# Designing a minibinder against a Pseudomonas DUF1652 domain-containing protein

The target is a DUF1652 domain-containing protein from Pseudomonas, with this sequence: MTLYVELASAFNTLKGGFEPLRCVISTRDQRAYDVEVFSRSGQSVLNRPIARTELLDAAMLEAFILDSRSRIERDADETPYWTIPS

The starting binder is: SPFPYSFEEMSPSMKRVIRSVIRIFREEGASDFTESVAKRFMKIAKSNGLSEEDAEDVFGYLLYWINRN

A model of the two together, with the target as the first chain:
Amino acid sequence: MTLYVELASAFNTLKGGFEPLRCVISTRDQRAYDVEVFSRSGQSVLNRPIARTELLDAAMLEAFILDSRSRIERDADETPYWTIPS
Amino acid sequence: SPFPYSFEEMSPSMKRVIRSVIRIFREEGASDFTESVAKRFMKIAKSNGLSEEDAEDVFGYLLYWINRN
Repeated sequence: MTLYVELASAFNTLKGGFEPLRCVISTRDQRAYDVEVFSRSGQSVLNRPIARTELLDAAMLEAFILDSRSRIERDADETPYWTIPS
Repeated sequence: SPFPYSFEEMSPSMKRVIRSVIRIFREEGASDFTESVAKRFMKIAKSNGLSEEDAEDVFGYLLYWINRN
């Protein structure tokens, strides 16, 4: 199995990668996904695309999460306590 | 305000798949497009004869829908 099951698994990994913050994933063209993360106060603290090919590659997905966490830690009013350590 | 995907422009088969998967979300209390739901989506899309393109459009709509609900 197949594209949609792999995508669902990748979405779960993304959302877990930003817990306890809320993560919203959307797409307009099925080739790139917009990843938006909100602080506990509801402020948008990340809004970043990931290509489908990167999303479906475990190493690239991990790198995206870790880099995105670093950006959030620099830019957010609060330093998040990530549920899943790096 | 408009969705990225227009529900009214979808074929009857696409609409049937959307309604079926939304029912699954509600019955199972799913807040996400899980692997389990994705497997059921694929079966439902196949049984309704969706092309690859139509299935991708429906998937994008369902992802948009679940994020709003």

Every structure here, and every gain, loss or tie in binding, is a computed estimate rather than a measurement.

## The binder's second and third helices

Is binding to the target preserved when the binder takes the swap Met42→Ala? It is predicted to be preserved and improved. Met42, in the second helix, rests against the target's Met1 and Tyr4, whereas alanine only grazes Thr2 and Tyr4. Less contact proves favorable, perhaps because a long side chain crowds the start of the target chain. Ala42 is carried forward.

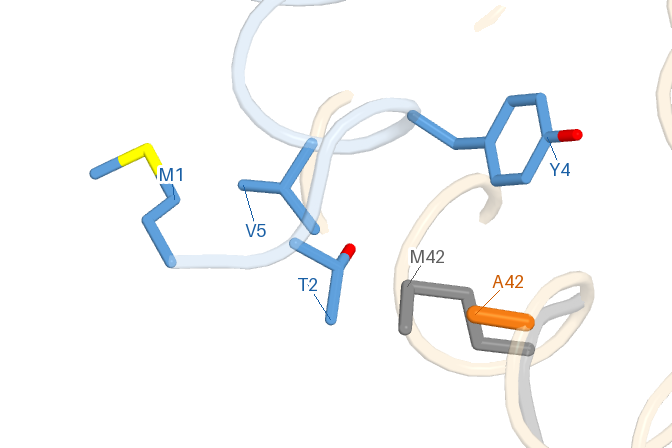
Met42→Ala beside target Met1, Thr2 and Tyr4, with the old side chain gray, the new one orange and target residues blue. In every panel, a dashed line is a polar contact in that particular model; a bond that most other predictions lack is treated as absent in the text.

Would ordering Leu63→Ile give you a better binder than you now have? No, a worse one is predicted. From the third helix, leucine reaches target Phe11, Ile25, Ser26 and Tyr33, but isoleucine keeps only Phe11. The two are equal in size, so branching nearer the backbone probably gives the poorer fit. Leu63 stays.

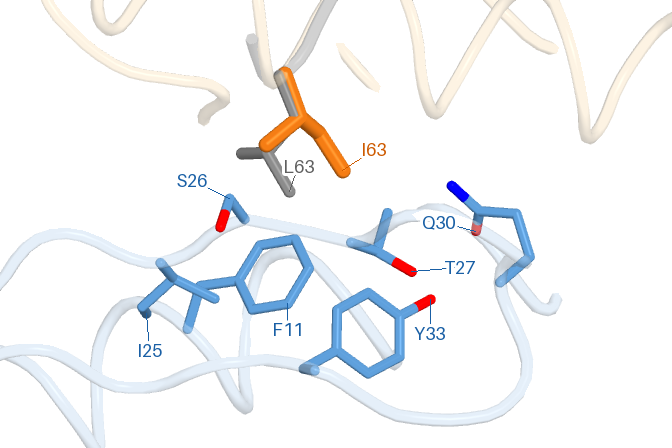
Leu63→Ile among target Phe11, Ile25, Ser26 and Tyr33.

Is the Glu35→Ala variant a stronger binder? No, it is modelled as weaker. Glu35, in the second helix, lies along target Val5, Ala8 and Ser9 and hydrogen-bonds to Ser9. Alanine hardly reaches them and seems too short to cover this stretch of helix, so the swap is dropped.

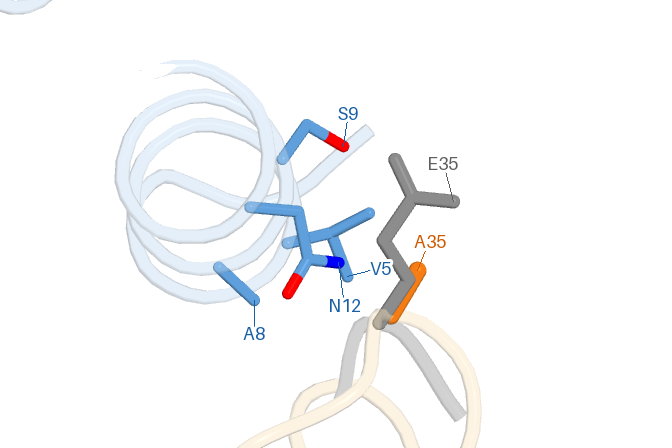
Glu35→Ala opposite target Val5, Ala8 and Ser9.

If the best design so far acquires Phe41→Tyr, which way does binding move? Probably nowhere, as the prediction stays flat. Either ring at this second-helix position leans on target Tyr4, and the added hydroxyl finds no evident partner. Phe41 is retained.

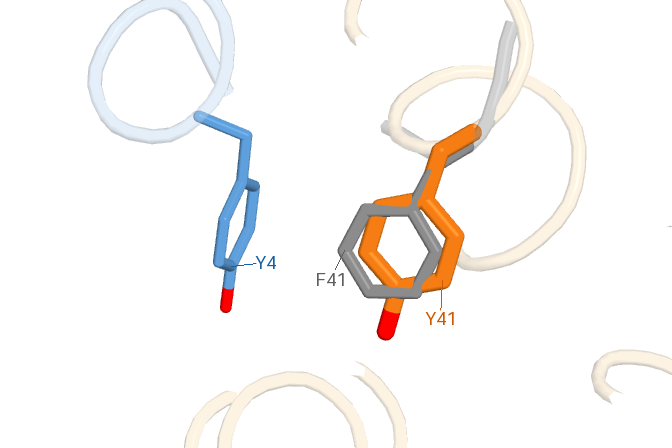
Phe41→Tyr next to target Tyr4.

## The opening loop and the helical face

After Tyr5→Gln, does the binder hold the target more or less avidly? Apparently neither: computed binding looks unchanged. In the binder's opening loop, Tyr5 hydrogen-bonds to target Gln30 and the backbone of Arg28, while glutamine makes no lasting contact. Those bonds may be worth little because water can satisfy the same groups. Tyr5 remains.

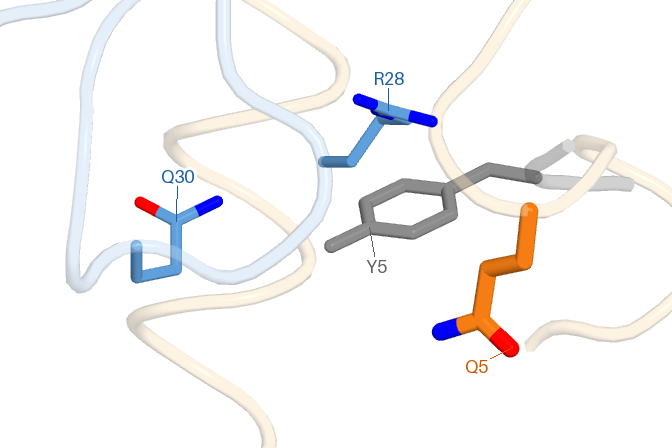
Tyr5→Gln near target Arg28 and Gln30.

Does binding survive in the Glu35→Ile variant? Yes, it is essentially preserved in the model. Isoleucine gives up target Val5 and the hydrogen bond to Ser9, but still sits against Ala8 and Ser9. Covering that patch, which alanine fails to do, may matter more than the bond, although contacts also shift elsewhere in this round. The design keeps Glu35.

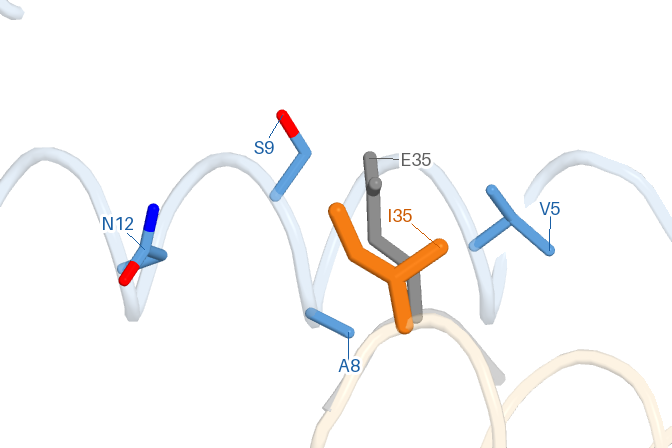
Glu35→Ile facing target Val5, Ala8, Ser9 and Asn12.

Would ordering Ala42→Tyr get you a better binder? No, you should expect a worse one. The ring presses on target Thr2 and Tyr4, which alanine merely brushes. Both methionine and tyrosine make more contact here and fare worse, suggesting that bulk carries a cost at this position. Ala42 stays.

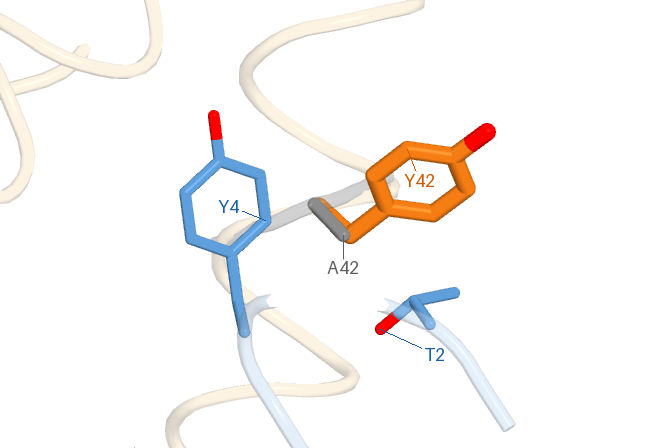
Ala42→Tyr beside target Thr2 and Tyr4.

## The target's strand and first helix

Does Asn67→His make a stronger binder? No, the prediction is a weaker one. Asn67, late in the third helix, touches target Val24 and hydrogen-bonds to the backbone of Ile25 in a strand. Histidine keeps the Val24 contact but loses the bond, plausibly because its ring cannot match the amide's geometry. The swap is set aside.

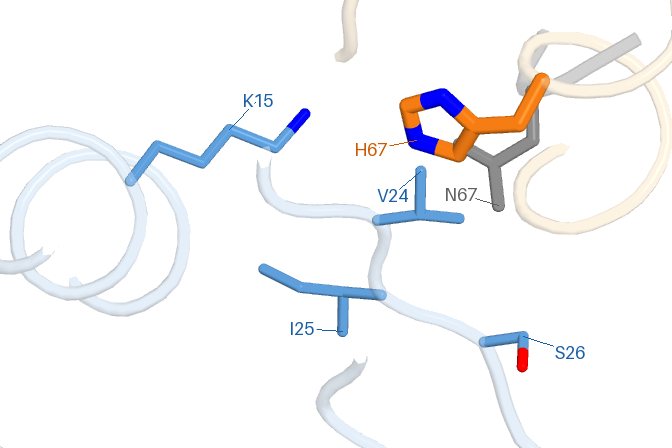
Asn67→His alongside target Val24, Ile25 and Ser26.

Suppose the best design so far takes on Asp32→Pro: where does binding go? Most likely downward, by the computed estimate. Asp32, in the loop before the second helix, forms a salt bridge with target Lys15. Uncharged proline finds no stable partner, and the binder's Glu35 also loses hold of target Ser9. Both the missing charge and a stiffer loop could contribute. Asp32 is kept.

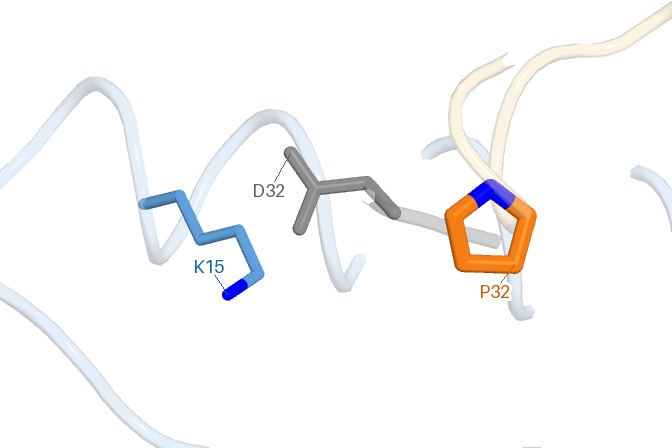
Asp32→Pro near target Lys15.

With Glu35→Tyr, does the binder attach more or less avidly? Less avidly, the model suggests. Tyrosine lies against target Met1 and Val5, leaving Ala8 and Ser9 behind. This fits the earlier rounds, since glutamate and isoleucine both cover that pair and do better than alanine. Glu35 remains in place.

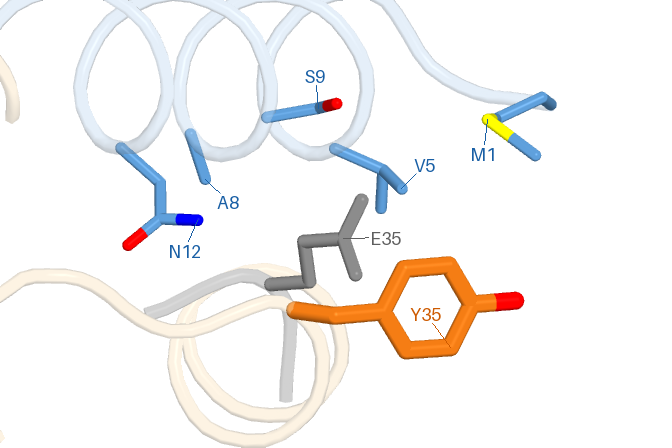
Glu35→Tyr with target Met1, Val5, Ala8 and Ser9.

Is binding preserved in the Asn67→Met variant? No, it is predicted to fall sharply. Methionine nestles against target Val24 and Ile25, but its side chain cannot donate a hydrogen bond to the strand. As with histidine, that missing bond is a likely cause, and nonpolar contact does not appear to replace it. Asn67 stays.

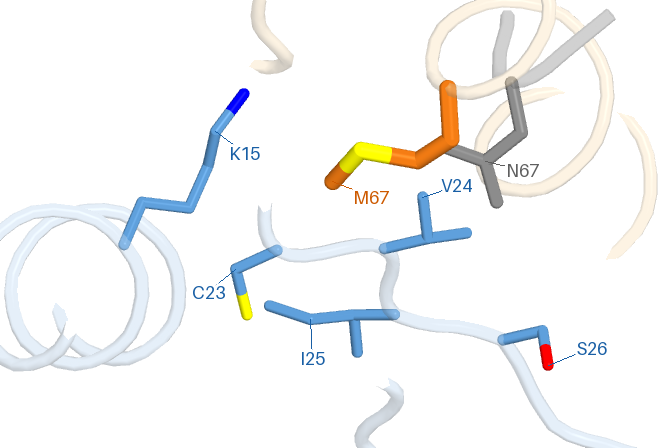
Asn67→Met beside target Cys23, Val24, Ile25 and Ser26.

## Around the target's Tyr4, Phe11 and Lys15

Would an order for Phe59→Ile bring a better binder than the present one? Yes, a better binder is predicted. Phe59, in the third helix, contacts target Tyr4, Leu7 and Phe11, and isoleucine retains Tyr4 and Phe11. Elsewhere, the binder's Phe33 settles onto target Ala8 and Phe11 and its Tyr5 onto Arg28, while some other contacts lapse. The smaller side chain may let the binder seat itself differently. Ile59 joins Ala42 in the best design so far.

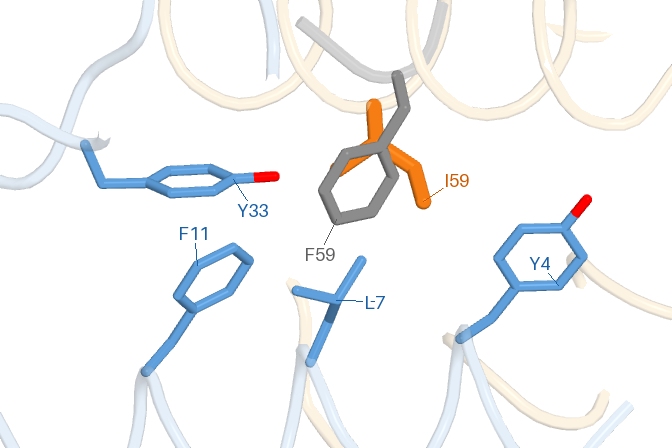
Phe59→Ile among target Tyr4, Leu7, Phe11 and Tyr33.

Is the Glu56→Arg variant a stronger binder? No, it is computed to be far weaker. Glu56, in the third helix, now touches target Leu3 and Gln30 and forms a salt bridge with Arg52. Arginine keeps Gln30 but loses Leu3 and brings a positive charge close to Arg52. Repulsion and lost packing probably both hurt, and the swap is discarded.

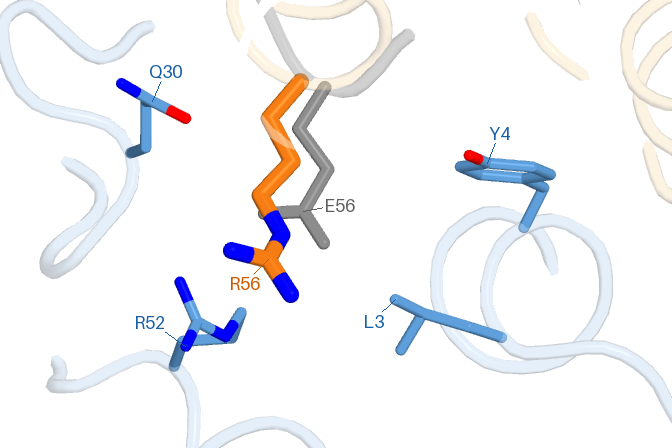
Glu56→Arg near target Leu3, Gln30 and Arg52.

Were the best design so far to acquire Phe33→Glu, which way would binding move? Steeply downward, according to the prediction. From its loop, the binder's Phe33 covers target Ala8 and Phe11. The glutamate variant cannot be placed reliably on the target, so its contacts are unknown, but a charge would presumably suit that nonpolar patch poorly. Phe33 is retained.

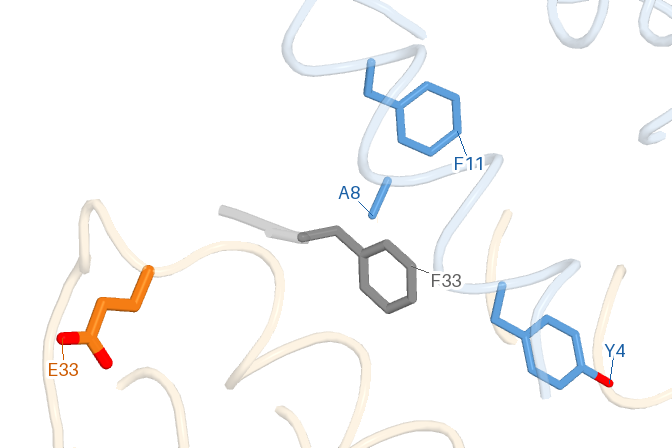
Phe33→Glu, overlaid on the earlier design's pose, with target Tyr4, Ala8 and Phe11.

After Asp32→Gln, is the target bound more or less avidly? Much less avidly, it seems from the model. Neutral glutamine only skims target Asn12 and Lys15, and the salt bridge disappears. Two very different replacements have now lost ground here, which points to the negative charge as the useful feature. Asp32 stays.

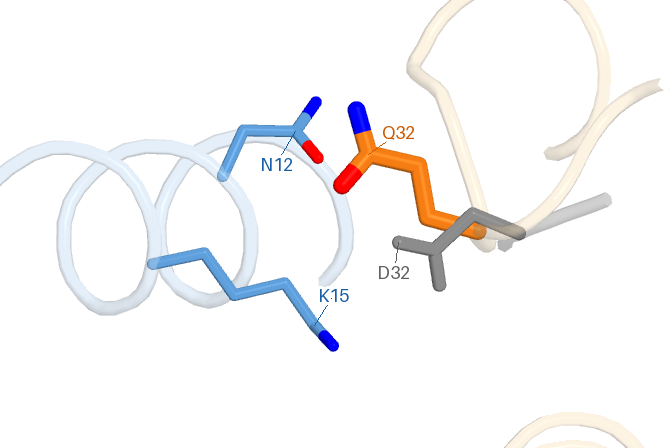
Asp32→Gln next to target Asn12 and Lys15.

Does binding hold up in the Leu63→Pro variant? No, predicted binding is greatly reduced. Leucine at this stage sits against target Phe11 and Tyr33, while the proline variant yields no trustworthy arrangement of the complex. Proline lacks the backbone hydrogen that helical bonding needs, so it may distort the third helix. The swap is not kept.

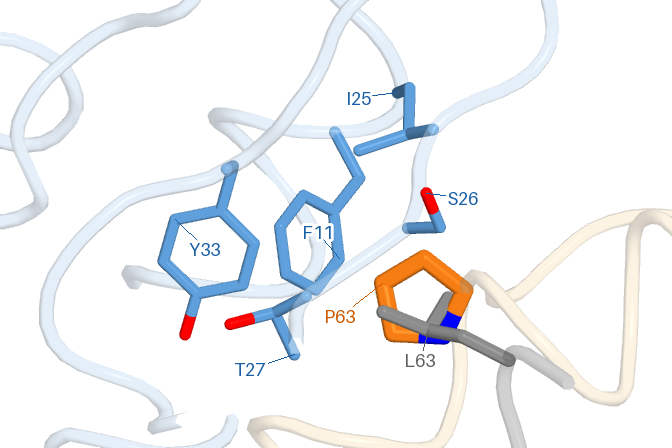
Leu63→Pro with target Phe11, Ile25, Ser26 and Tyr33.

Would you get a better binder by ordering Leu63→Phe? No, a far worse one is expected. Leucine fits against target Phe11 and Tyr33, but with phenylalanine the binder's placement is too uncertain for contacts to explain the drop. The ring may simply be too large. Alongside isoleucine and proline, it suggests a site selective for shape, and Leu63 remains.

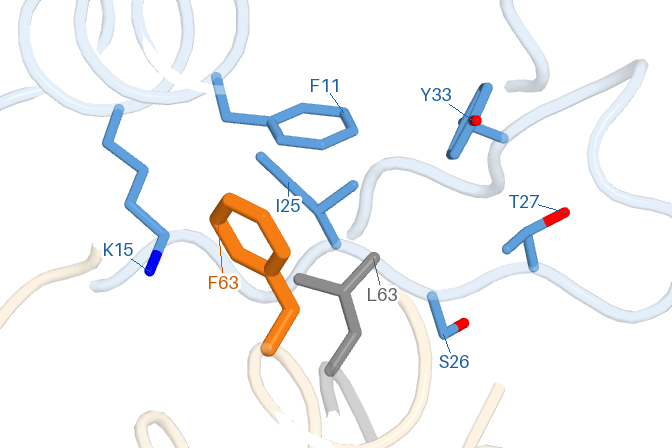
Leu63→Phe amid target Phe11, Lys15, Ile25 and Tyr33.

## Near the target's Arg28 and Gln30

Is the binder stronger with Pro4→Tyr in its opening loop? No, it is predicted to be weaker. Proline rests on target Arg28, and tyrosine keeps that contact while adding a hydrogen bond to it. However, the binder's Glu52 parts from target Leu3, and its Ile59 from target Phe11. Those distant losses may outweigh the local gain. Pro4 is kept.

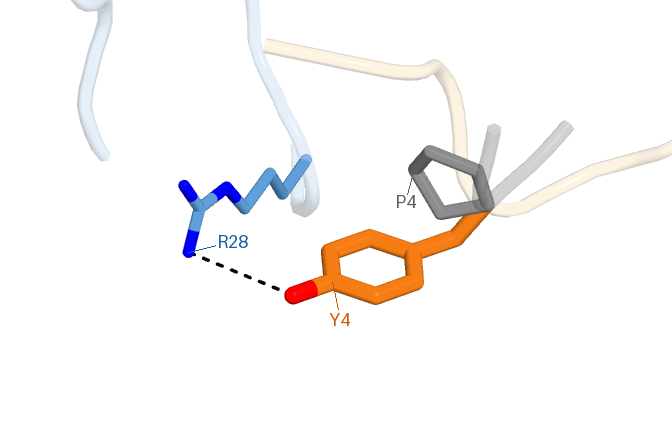
The binder's Pro4→Tyr beside target Arg28.

If Glu56→Leu enters the best design so far, in which direction does binding go? Upward, most likely, in the model. Leucine forfeits the salt bridge to target Arg52, keeps Leu3 and Gln30, and adds contact with Tyr4. Nonpolar packing seems to repay the lost bridge, without the repulsion that arginine would bring. Leu56 is carried forward.

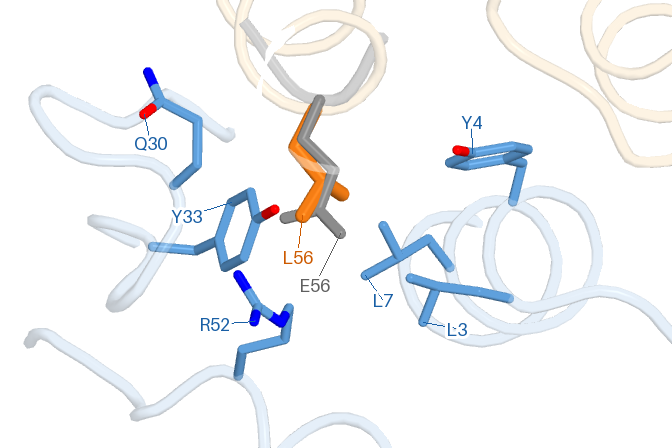
Glu56→Leu among target Leu3, Tyr4, Gln30 and Arg52.

## The interface as a whole

The best design overall combines Met42→Ala, Phe59→Ile and Glu56→Leu, and is predicted to bind far better than the starting design.

Its sequence is: SPFPYSFEEMSPSMKRVIRSVIRIFREEGASDFTESVAKRFAKIAKSNGLSEEDALDVIGYLLYWINRN

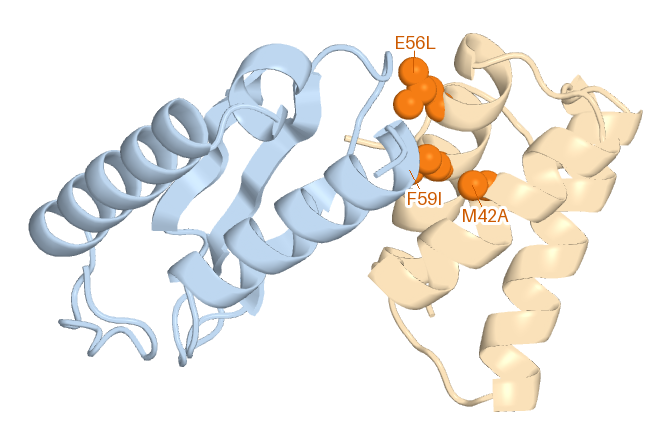
The final complex, with the target pale blue, the binder pale orange and side chains that differ from the start as orange spheres.

What does this target want from a binder? The predictions favor a nonpolar center over the target's Leu3, Tyr4, Ala8, Phe11 and Tyr33. The binder supplies it with Phe33 and with medium-sized aliphatic side chains on its third helix: Leu56, Ile59 and Leu63. Shape appears especially important at position 63, where even isoleucine falls short.

Around that center, they favor a negative charge at binder position 32 to meet target Lys15, and asparagine at 67 to bond with the backbone of target Ile25. Position 35 does best with a side chain that covers target Ala8 and Ser9, whether glutamate or isoleucine, and position 42 with a small one. Binder positions 5 and 41 each tolerate the one substitute tried.

The predictions argue against bulk at 42, a positive charge at 56, glutamate at 33, proline or phenylalanine at 63, and giving up the polar partners of 32 and 67. They also caution against judging a swap by its local contacts alone, since tyrosine at binder position 4 gains a hydrogen bond yet lowers predicted binding.